# Refining a helical minibinder against a PepSY-like protein

The starting design is a 78-residue minibinder that lays two helices against a PepSY-like domain-containing protein from Bacteroidaceae.

Target: MNVRKLLAFLPILLGVWMLSSCDDEKKIDFGELPGEARSFIENYFPSADILSIVQEKEDGRKEYQVKLSDGTDMEFDEDGEWTNIECYFSPLPTGILPANVITKVEELHPEAYINGVEKELGGYVVEVTDAGGIDWDMRFNAQFEYVSQSQDRND

Starting binder: NELEELLLELRFVDRILRRQHKKYLKQYEKLQRRLAKAGGKNPKIERQLEIVERIMMMIEMMMDYVRRQIREVEAQLQ

Here is the predicted structure of the unmutated complex.
């Protein structure tokens, strides 16, 4: 398969094959999202249409997966706070991350852009693409203080 | 030039594939936990695990192809 055929299949891989996988999941409408999640989407992604919202239950807690028309995927906890944001075709909108995180990214990776962020136990992983097209995971603690980084590569 | 543009496209595709693989890996681990709670045997969950595993294997094959193309283009740019 050549590169152009691979690129033609990307929207199919990303958009169509993200199937709901079991009975613990259901599609919901925007108004059924927690208010915090609704406000977040309206504030930071005002131009995107919502393609789907899936509510799932894990260990008795609700979680929400949101797919937007611009190719952004988001996850929210039951309180409506984001836990993962992946912007596949655009930079992460400004204002989501604290200014000191932006400053650290610019310090270590001049002219880079941020692709996403994931909340983990005890901190955050910020996903960055540098000017040379190399991907990095930058780790911050729960107070968004820089901890370490690693190149996001294929082992 | 055309080689440099191709390299950027290949790296972009590789990034998308890696992130999709990570997402399916999380789903795979979630389904494994659900199977364990069901006593280790549930035909519906087992079928879902098989589907996710096949998708991950396809992504891995696509990543192998893309990474070989990246190496070939990088060699030509020396």
């Amino acid at each position: 398969m050549n590169v152009r055929k691979l690129l033609a299949f990307l929207p199919i891989l990303l958009g169509v094959w993200m199937l709901s996988s079991c009975d613990d999941e259901k599609k919901i409408d925007f108004g059924e999202l927690p208010g915090e999640a609704r406000s977040f989407i309206e504030n930071y992604f005002p131009s995107a249409d919502i393609l789907s919202i899936v509510q799932e239950k894990e260990d008795g807690r609700k979680e929400y997966q949101v797919k937007l028309s611009d190719g952004t995927d988001m996850e929210f906890d039951e309180d409506g706070e984001w836990t993962n944001i992946e912007c596949y075709f655009s930079p992460l909108p400004t204002g989501i991350l604290p200014a000191n995180v932006i400053t650290k990214v610019e310090e270590l990776h001049p002219e880079a852009y941020i692709n996403g962020v994931e909340k983990e136990l005890g901190g955050y992983v910020v996903e960055v693409t540098d000017a040379g097209g190399i991907d990095w995971d930058m780790r911050f603690n729960a107070q968004f203080e820089y901890v370490s980084q690693s190149q996001d590569r294929n082992d | 030039n055309e080689l440099e543009e191709l390299l950027l496209e290949l790296r972009f595709v590789d990034r998308i594939l890696r992130r999709q693989h990570k997402k399916y890996l999380k789903q795979y681990e979630k389904l494994q936990r659900r199977l364990a709670k069901a006593g280790g045997k549930n035909p519906k969950i087992e079928r879902q695990l098989e589907i996710v595993e096949r998708i991950m294997m396809m992504i891995e094959m696509m990543m192998d192809y893309v990474r070989r193309q990246i190496r070939e283009v990088e060699a030509q740019l020396q």

Helix 1 supplies most of the interface. Its hydrophobic residues meet the target's leucine-rich N-terminal helical region, while its arginines and lysines reach acidic residues on the strands and loops. Helix 2 adds contacts along the same N-terminal region. All structures and binding effects here come from computer modelling, not measurement.

## 1. I16F and Q20Y

Binder Ile16 rests against target Leu10, Leu14 and Tyr88, while Gln20 touches Leu14 and hydrogen-bonds to Tyr88. Relative to the starting design, this mutant is predicted to bind about the same. Phe16 trades Leu14 for target Phe89, and Tyr20 keeps both neighbours without the hydrogen bond. The added aromatic bulk seems to bring no net benefit, and the starting design remains the parent sequence.

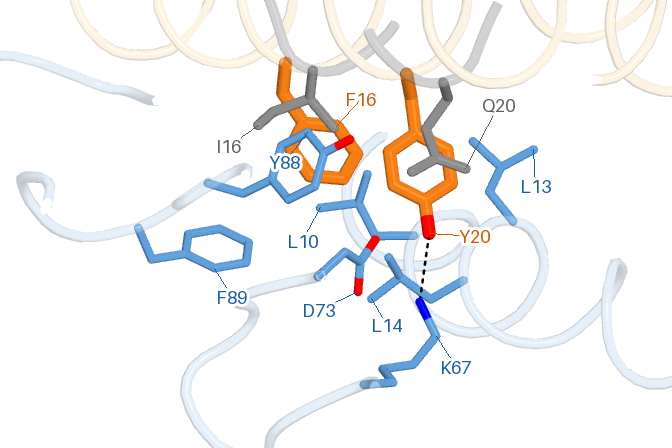
I16F and Q20Y, with old side chains gray, new ones orange, and target residues including Leu14, Tyr88 and Phe89 blue. These views use one predicted model apiece and draw its polar contacts as dashes; some don't hold up in repeat predictions, and the text doesn't count them.

## 2. R19K and Q20L

Binder Arg19 forms salt bridges with target Glu86 and Glu127 beside Tyr88 and Asn115; Gln20 meets target Leu14 and Tyr88. The mutant is predicted to bind far more strongly and becomes the parent sequence. Lys19 keeps both bridges and adds a hydrogen bond to Asn115, while Leu20 nestles among target Leu13, Leu14 and Tyr88. A compact charge and a nonpolar side chain plausibly suit these adjacent sites, though this mutant cannot divide the credit.

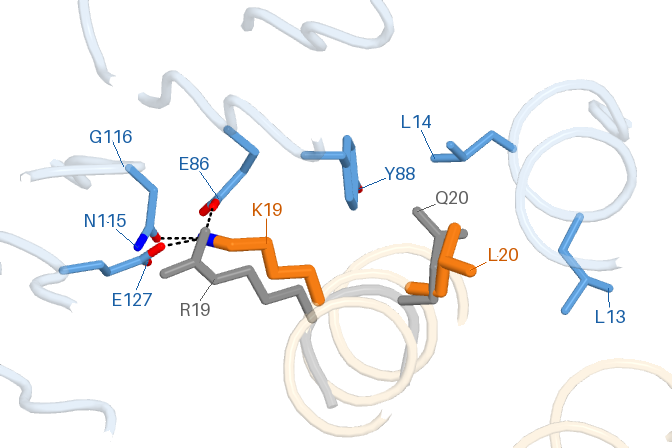
R19K and Q20L with target Leu13, Leu14, Glu86, Tyr88, Asn115 and Glu127.

## 3. Y24N

Binder Tyr24 hydrogen-bonds to the target backbone at Leu13 and Val16. Introduced into the binder, Y24N improves the predicted affinity and is carried forward. Asn24 hydrogen-bonds to target Ser20, and the pose shifts, bringing binder Ile16 against target Phe89 and binder Arg67 against target Asn154. The smaller side chain may let the helices settle more comfortably.

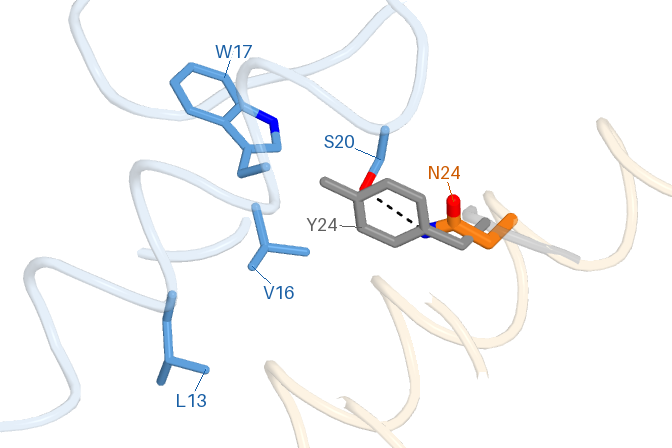
Y24N with target Leu13, Val16, Trp17 and Ser20.

## 4. K23Y and E74D

Binder Lys23 touches target Ser21 and pairs with Asp73; binder Glu74 has no steady partner on the target. Where both replacements are made, computed affinity slips, so neither is kept. Tyr23 hydrogen-bonds to target Gln65 and the Ser20 backbone. The lost salt bridge could matter, but so could aspartate's poorer helix propensity at position 74.

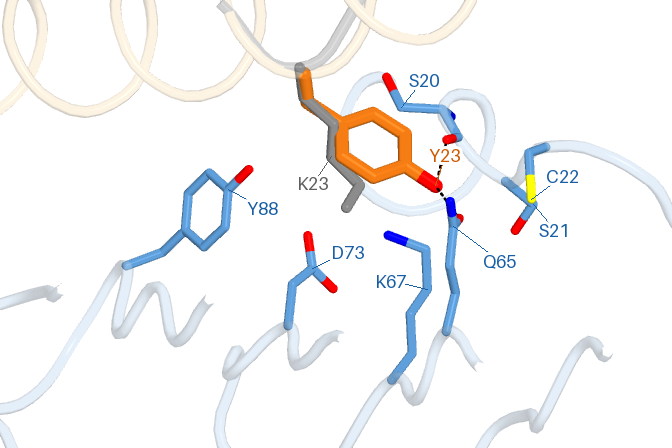
K23Y with target Ser20, Ser21, Gln65 and Asp73.

## 5. R34W

Binder Arg34 forms salt bridges with target Glu56 and Glu58. The R34W mutant shows essentially unchanged binding in the model, and the parent sequence stands. Trp34 only grazes target Lys57 and Glu58, suggesting that these outlying bridges contribute little.

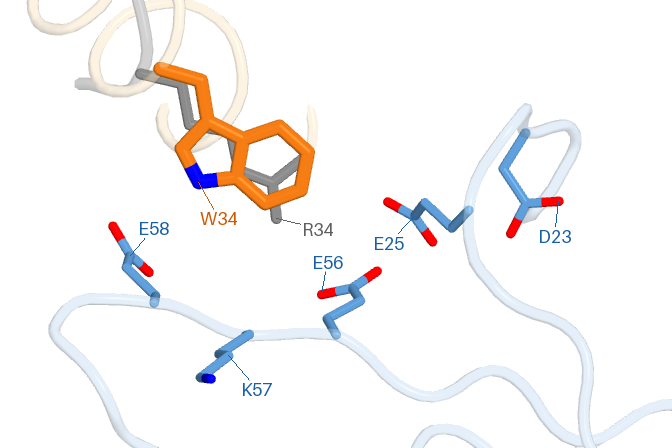
R34W with target Glu56, Lys57 and Glu58.

## 6. K22M and R67F

Binder Lys22 brushes target Glu127, and binder Arg67 hydrogen-bonds to the backbone of target Asn154. Relative to the parent sequence, this mutant is predicted to bind worse, and it is dropped. Met22 finds no stable contact, and Phe67 scarcely reaches Asn154. Nonpolar side chains may be poorly matched to these polar surroundings, though either replacement could be responsible.

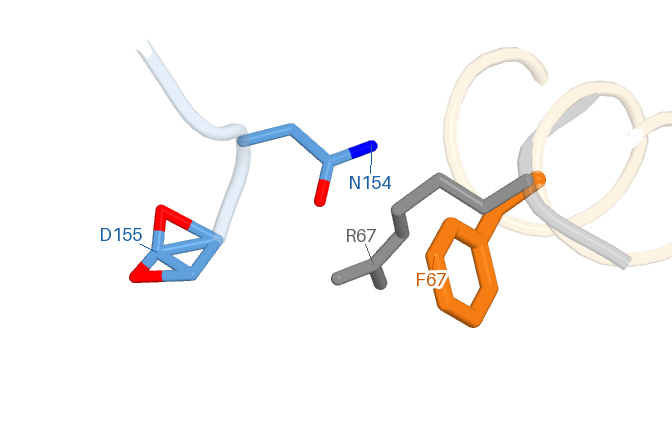
R67F with target Asn154 and Asp155.

## 7. R15Y

Binder Arg15 hydrogen-bonds to target Tyr113 and forms a salt bridge with Asp135. In the model, R15Y seems to bind far less strongly than the parent sequence, so arginine stays. Tyr15 hydrogen-bonds to target Asn115 but cannot replace the charge pair. Binder Arg11 also loses its hold on target Gly132, Gly133 and Ile134, so the damage appears to spread a turn along the helix.

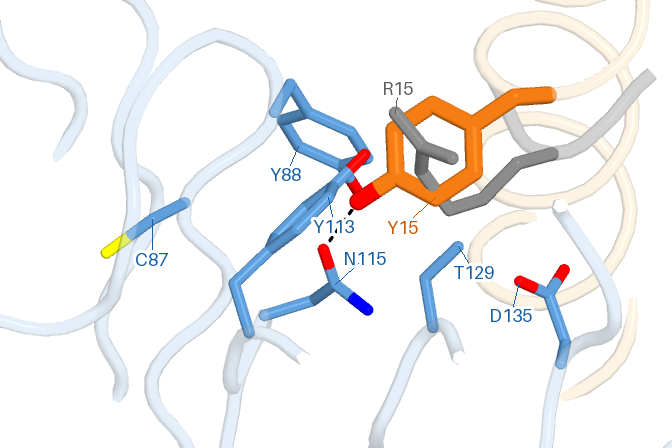
R15Y with target Tyr113, Asn115 and Asp135.

## 8. K23A and Y65D

Binder Lys23 still contacts target Ser21 and Asp73, while binder Tyr65 lies against target Met1. Together these replacements compromise the predicted affinity and are discarded. Ala23 touches target Trp17, and Asp65 hydrogen-bonds to the Met1 backbone. The cost might come from losing the salt bridge or from putting a charge beside the target's hydrophobic N-terminal region.

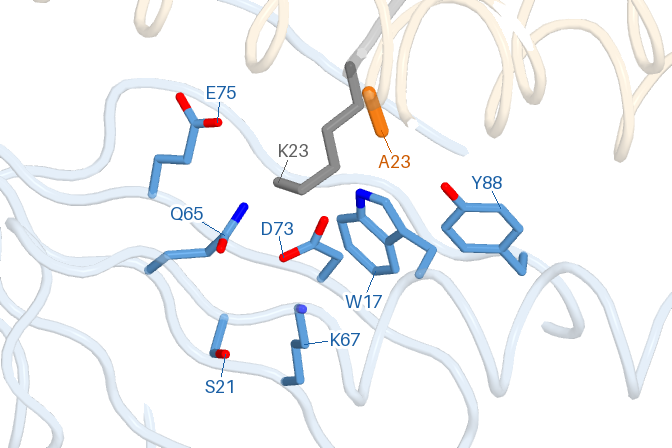
K23A with target Trp17, Ser21 and Asp73.

## 9. D14N and R67N

Binder Asp14 lightly touches target Asn154, whose backbone accepts a hydrogen bond from binder Arg67. With both replacements made, modelled affinity climbs, giving a new parent sequence. Asn67 hydrogen-bonds to Asn154, Asn14 remains a glancing contact, and binder Lys22 gains a salt bridge to target Glu86. Removing a negative charge near an acidic surface may help, as may the shorter side chain at 67; the effects are not separated.

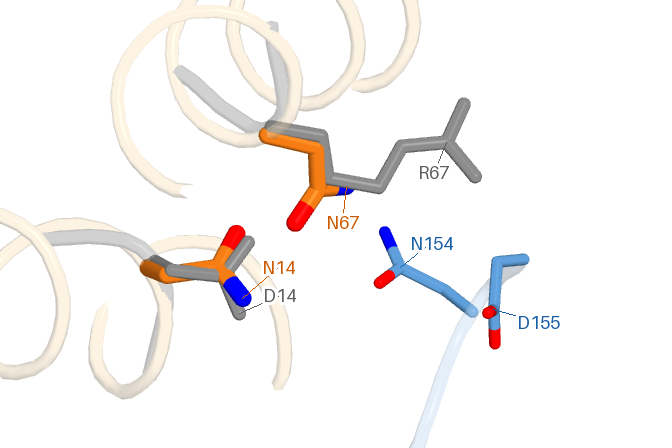
D14N and R67N with target Asn154 and Asp155.

## 10. K19R

Binder Lys19 bridges target Glu86 and Glu127, leans on Tyr88, and hydrogen-bonds to both the side chain and backbone of Asn115. The K19R mutant shows greatly reduced predicted binding, so lysine is retained. Arg19 keeps the salt bridges but loses the Asn115 side-chain bond, and binder Phe12 and Lys22 let go of target Phe89 and Glu86, respectively. Charge alone appears insufficient: the broader guanidinium group probably fits this site less well.

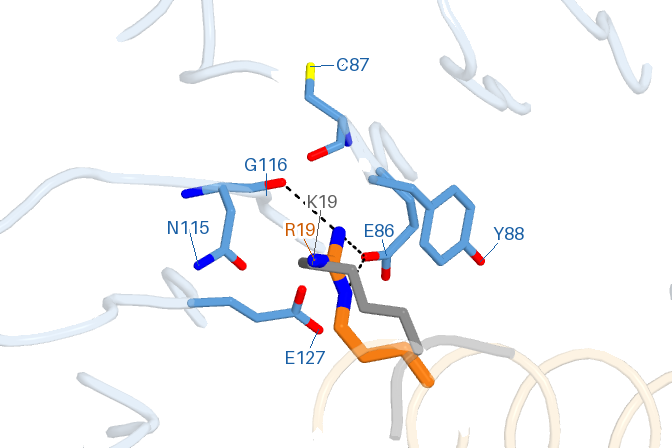
K19R with target Glu86, Tyr88, Asn115 and Glu127.

## 11. L20S

Binder Leu20 sits among target Val16, Trp17 and Tyr88. Relative to the parent sequence, L20S is expected to bind worse and is set aside. Ser20 only skims target Leu13 and Tyr88, and is presumably too small and polar to fill this hydrophobic space.

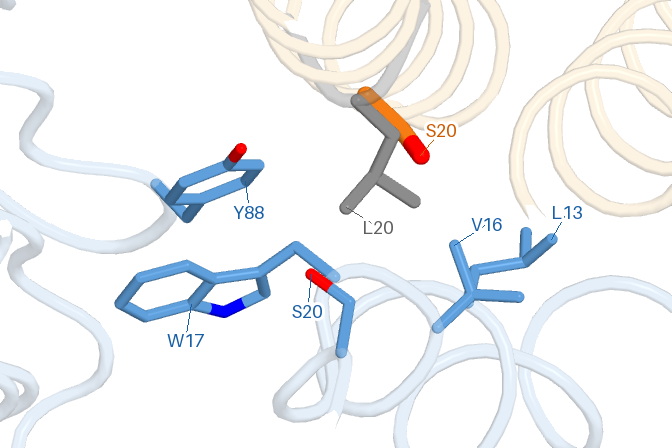
L20S with target Leu13, Val16, Trp17 and Tyr88.

## 12. L8K and K30R

Binder Leu8 touches target Gly132, and binder Lys30 pairs with target Glu56. The modelled mutant seems to bind about as strongly as the parent sequence, which stays. Lys8 makes no lasting contact, while Arg30 switches to target Glu63 and Glu75. This acidic surface apparently offers a long basic side chain alternative partners.

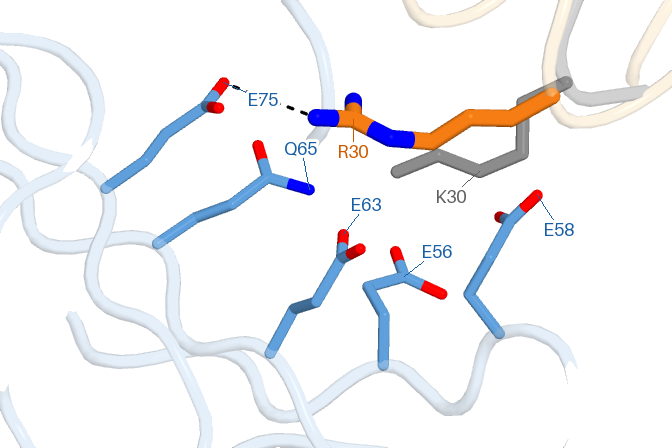
K30R with target Glu56, Glu63 and Glu75.

## 13. L10V and R15S

Binder Leu10 touches target Leu6; Arg15 now lies against target Asn115 and Asp135 and hydrogen-bonds to the Tyr88 backbone. Introduced together, these replacements lower the computed affinity and are not kept. Val10 still reaches Leu6, whereas Ser15 is left with a hydrogen bond to Asp135. Losing arginine's reach and charge is the likelier cause given R15Y, though L10V may contribute.

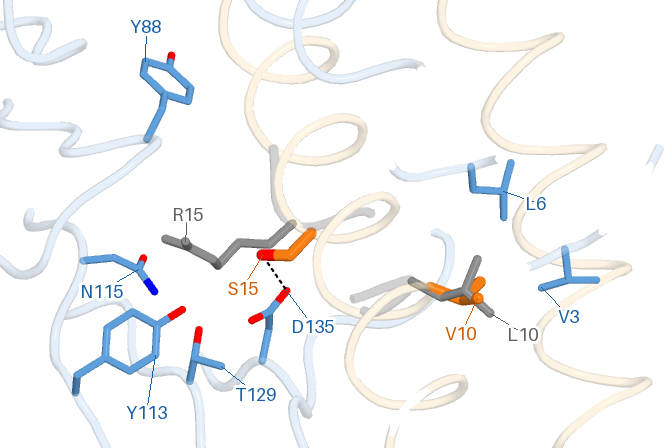
L10V and R15S with target Leu6, Tyr88, Asn115 and Asp135.

## 14. L20Q

This replacement restores the starting glutamine where binder Leu20 meets target Val16, Trp17 and Tyr88. Predicted affinity slips, and leucine remains. Gln20 recovers its contact with target Leu14 and its hydrogen bond to Tyr88, and the pose shifts. Taken with L20S, this suggests that nonpolar packing is worth more here than a hydrogen bond.

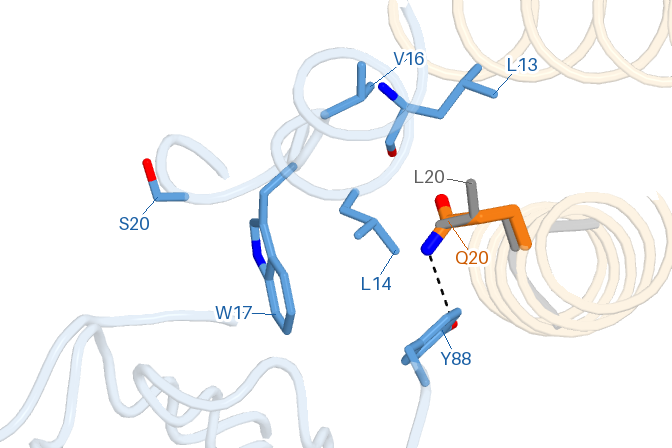
L20Q with target Leu14, Val16, Trp17 and Tyr88.

## 15. K23S

Binder Lys23 now touches target Ser21 and hydrogen-bonds to Gln65. The K23S mutant shows about the same predicted binding and is not adopted. Ser23 makes only faint contact with target Tyr88, so lysine looks dispensable in this parent sequence. The earlier losses involving position 23 may reflect their companion replacements, or the Asp73 salt bridge that lysine made then.

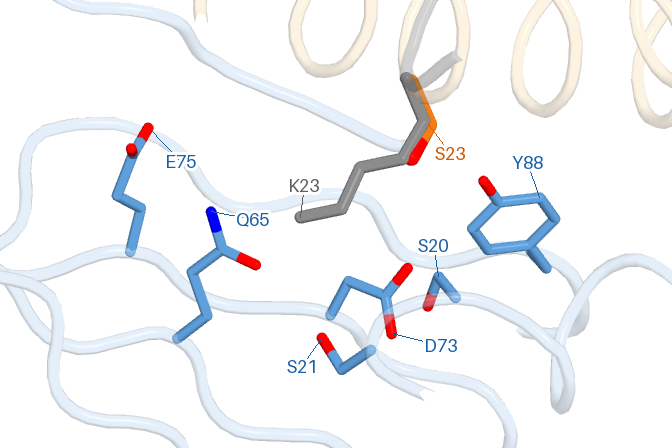
K23S with target Ser21, Gln65 and Tyr88.

## 16. R11F and V13S

Binder Arg11 hydrogen-bonds to the backbone of target Gly132 and runs along Gly133 and Ile134; binder Val13 touches target Leu6. Relative to the parent sequence, this mutant is predicted to bind worse and is dropped. Phe11 retains the packing without the hydrogen bond, and Ser13 hardly reaches Leu6. Either loss could account for the result.

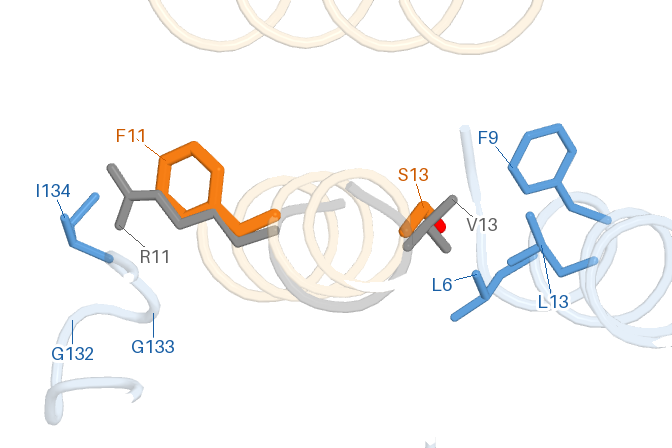
R11F and V13S with target Leu6, Gly132, Gly133 and Ile134.

## What this target wants from a binder

The best design is mutant 9, which carries D14N, R19K, Q20L, Y24N and R67N. It is predicted to bind far better than the starting design, with a confidently modelled interface.

Final binder: NELEELLLELRFVNRILRKLHKKNLKQYEKLQRRLAKAGGKNPKIERQLEIVERIMMMIEMMMDYVNRQIREVEAQLQ

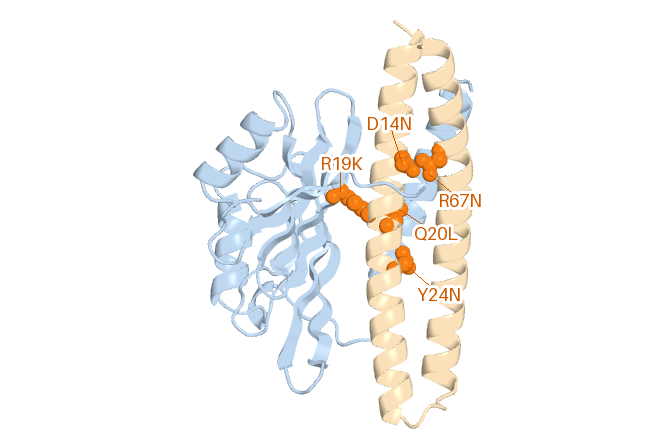
The final complex, with the target pale blue, the binder pale orange, and side chains that differ from the start as orange spheres.

The predictions favor an interface centred on binder positions 15, 19 and 20. Position 19 prefers lysine, between target Glu86, Glu127 and Asn115. Position 20 prefers leucine, against target Val16, Trp17 and Tyr88. Position 15 prefers arginine, near target Asn115 and Asp135. A turn beyond this core, asparagine at 24 does better than tyrosine and bonds to target Ser20.

Paired replacements give weaker support to asparagines at binder positions 14 and 67, and to keeping binder Arg11, Val13 and Tyr65. Positions 8, 23, 30 and 34 each tolerate at least one replacement without predicted gain.

The predictions argue most strongly against arginine at 19 and tyrosine at 15, and also against polar serine or glutamine at 20. Positive charge seems to suit the target's acidic face, provided the side chain also has the shape to fit its site.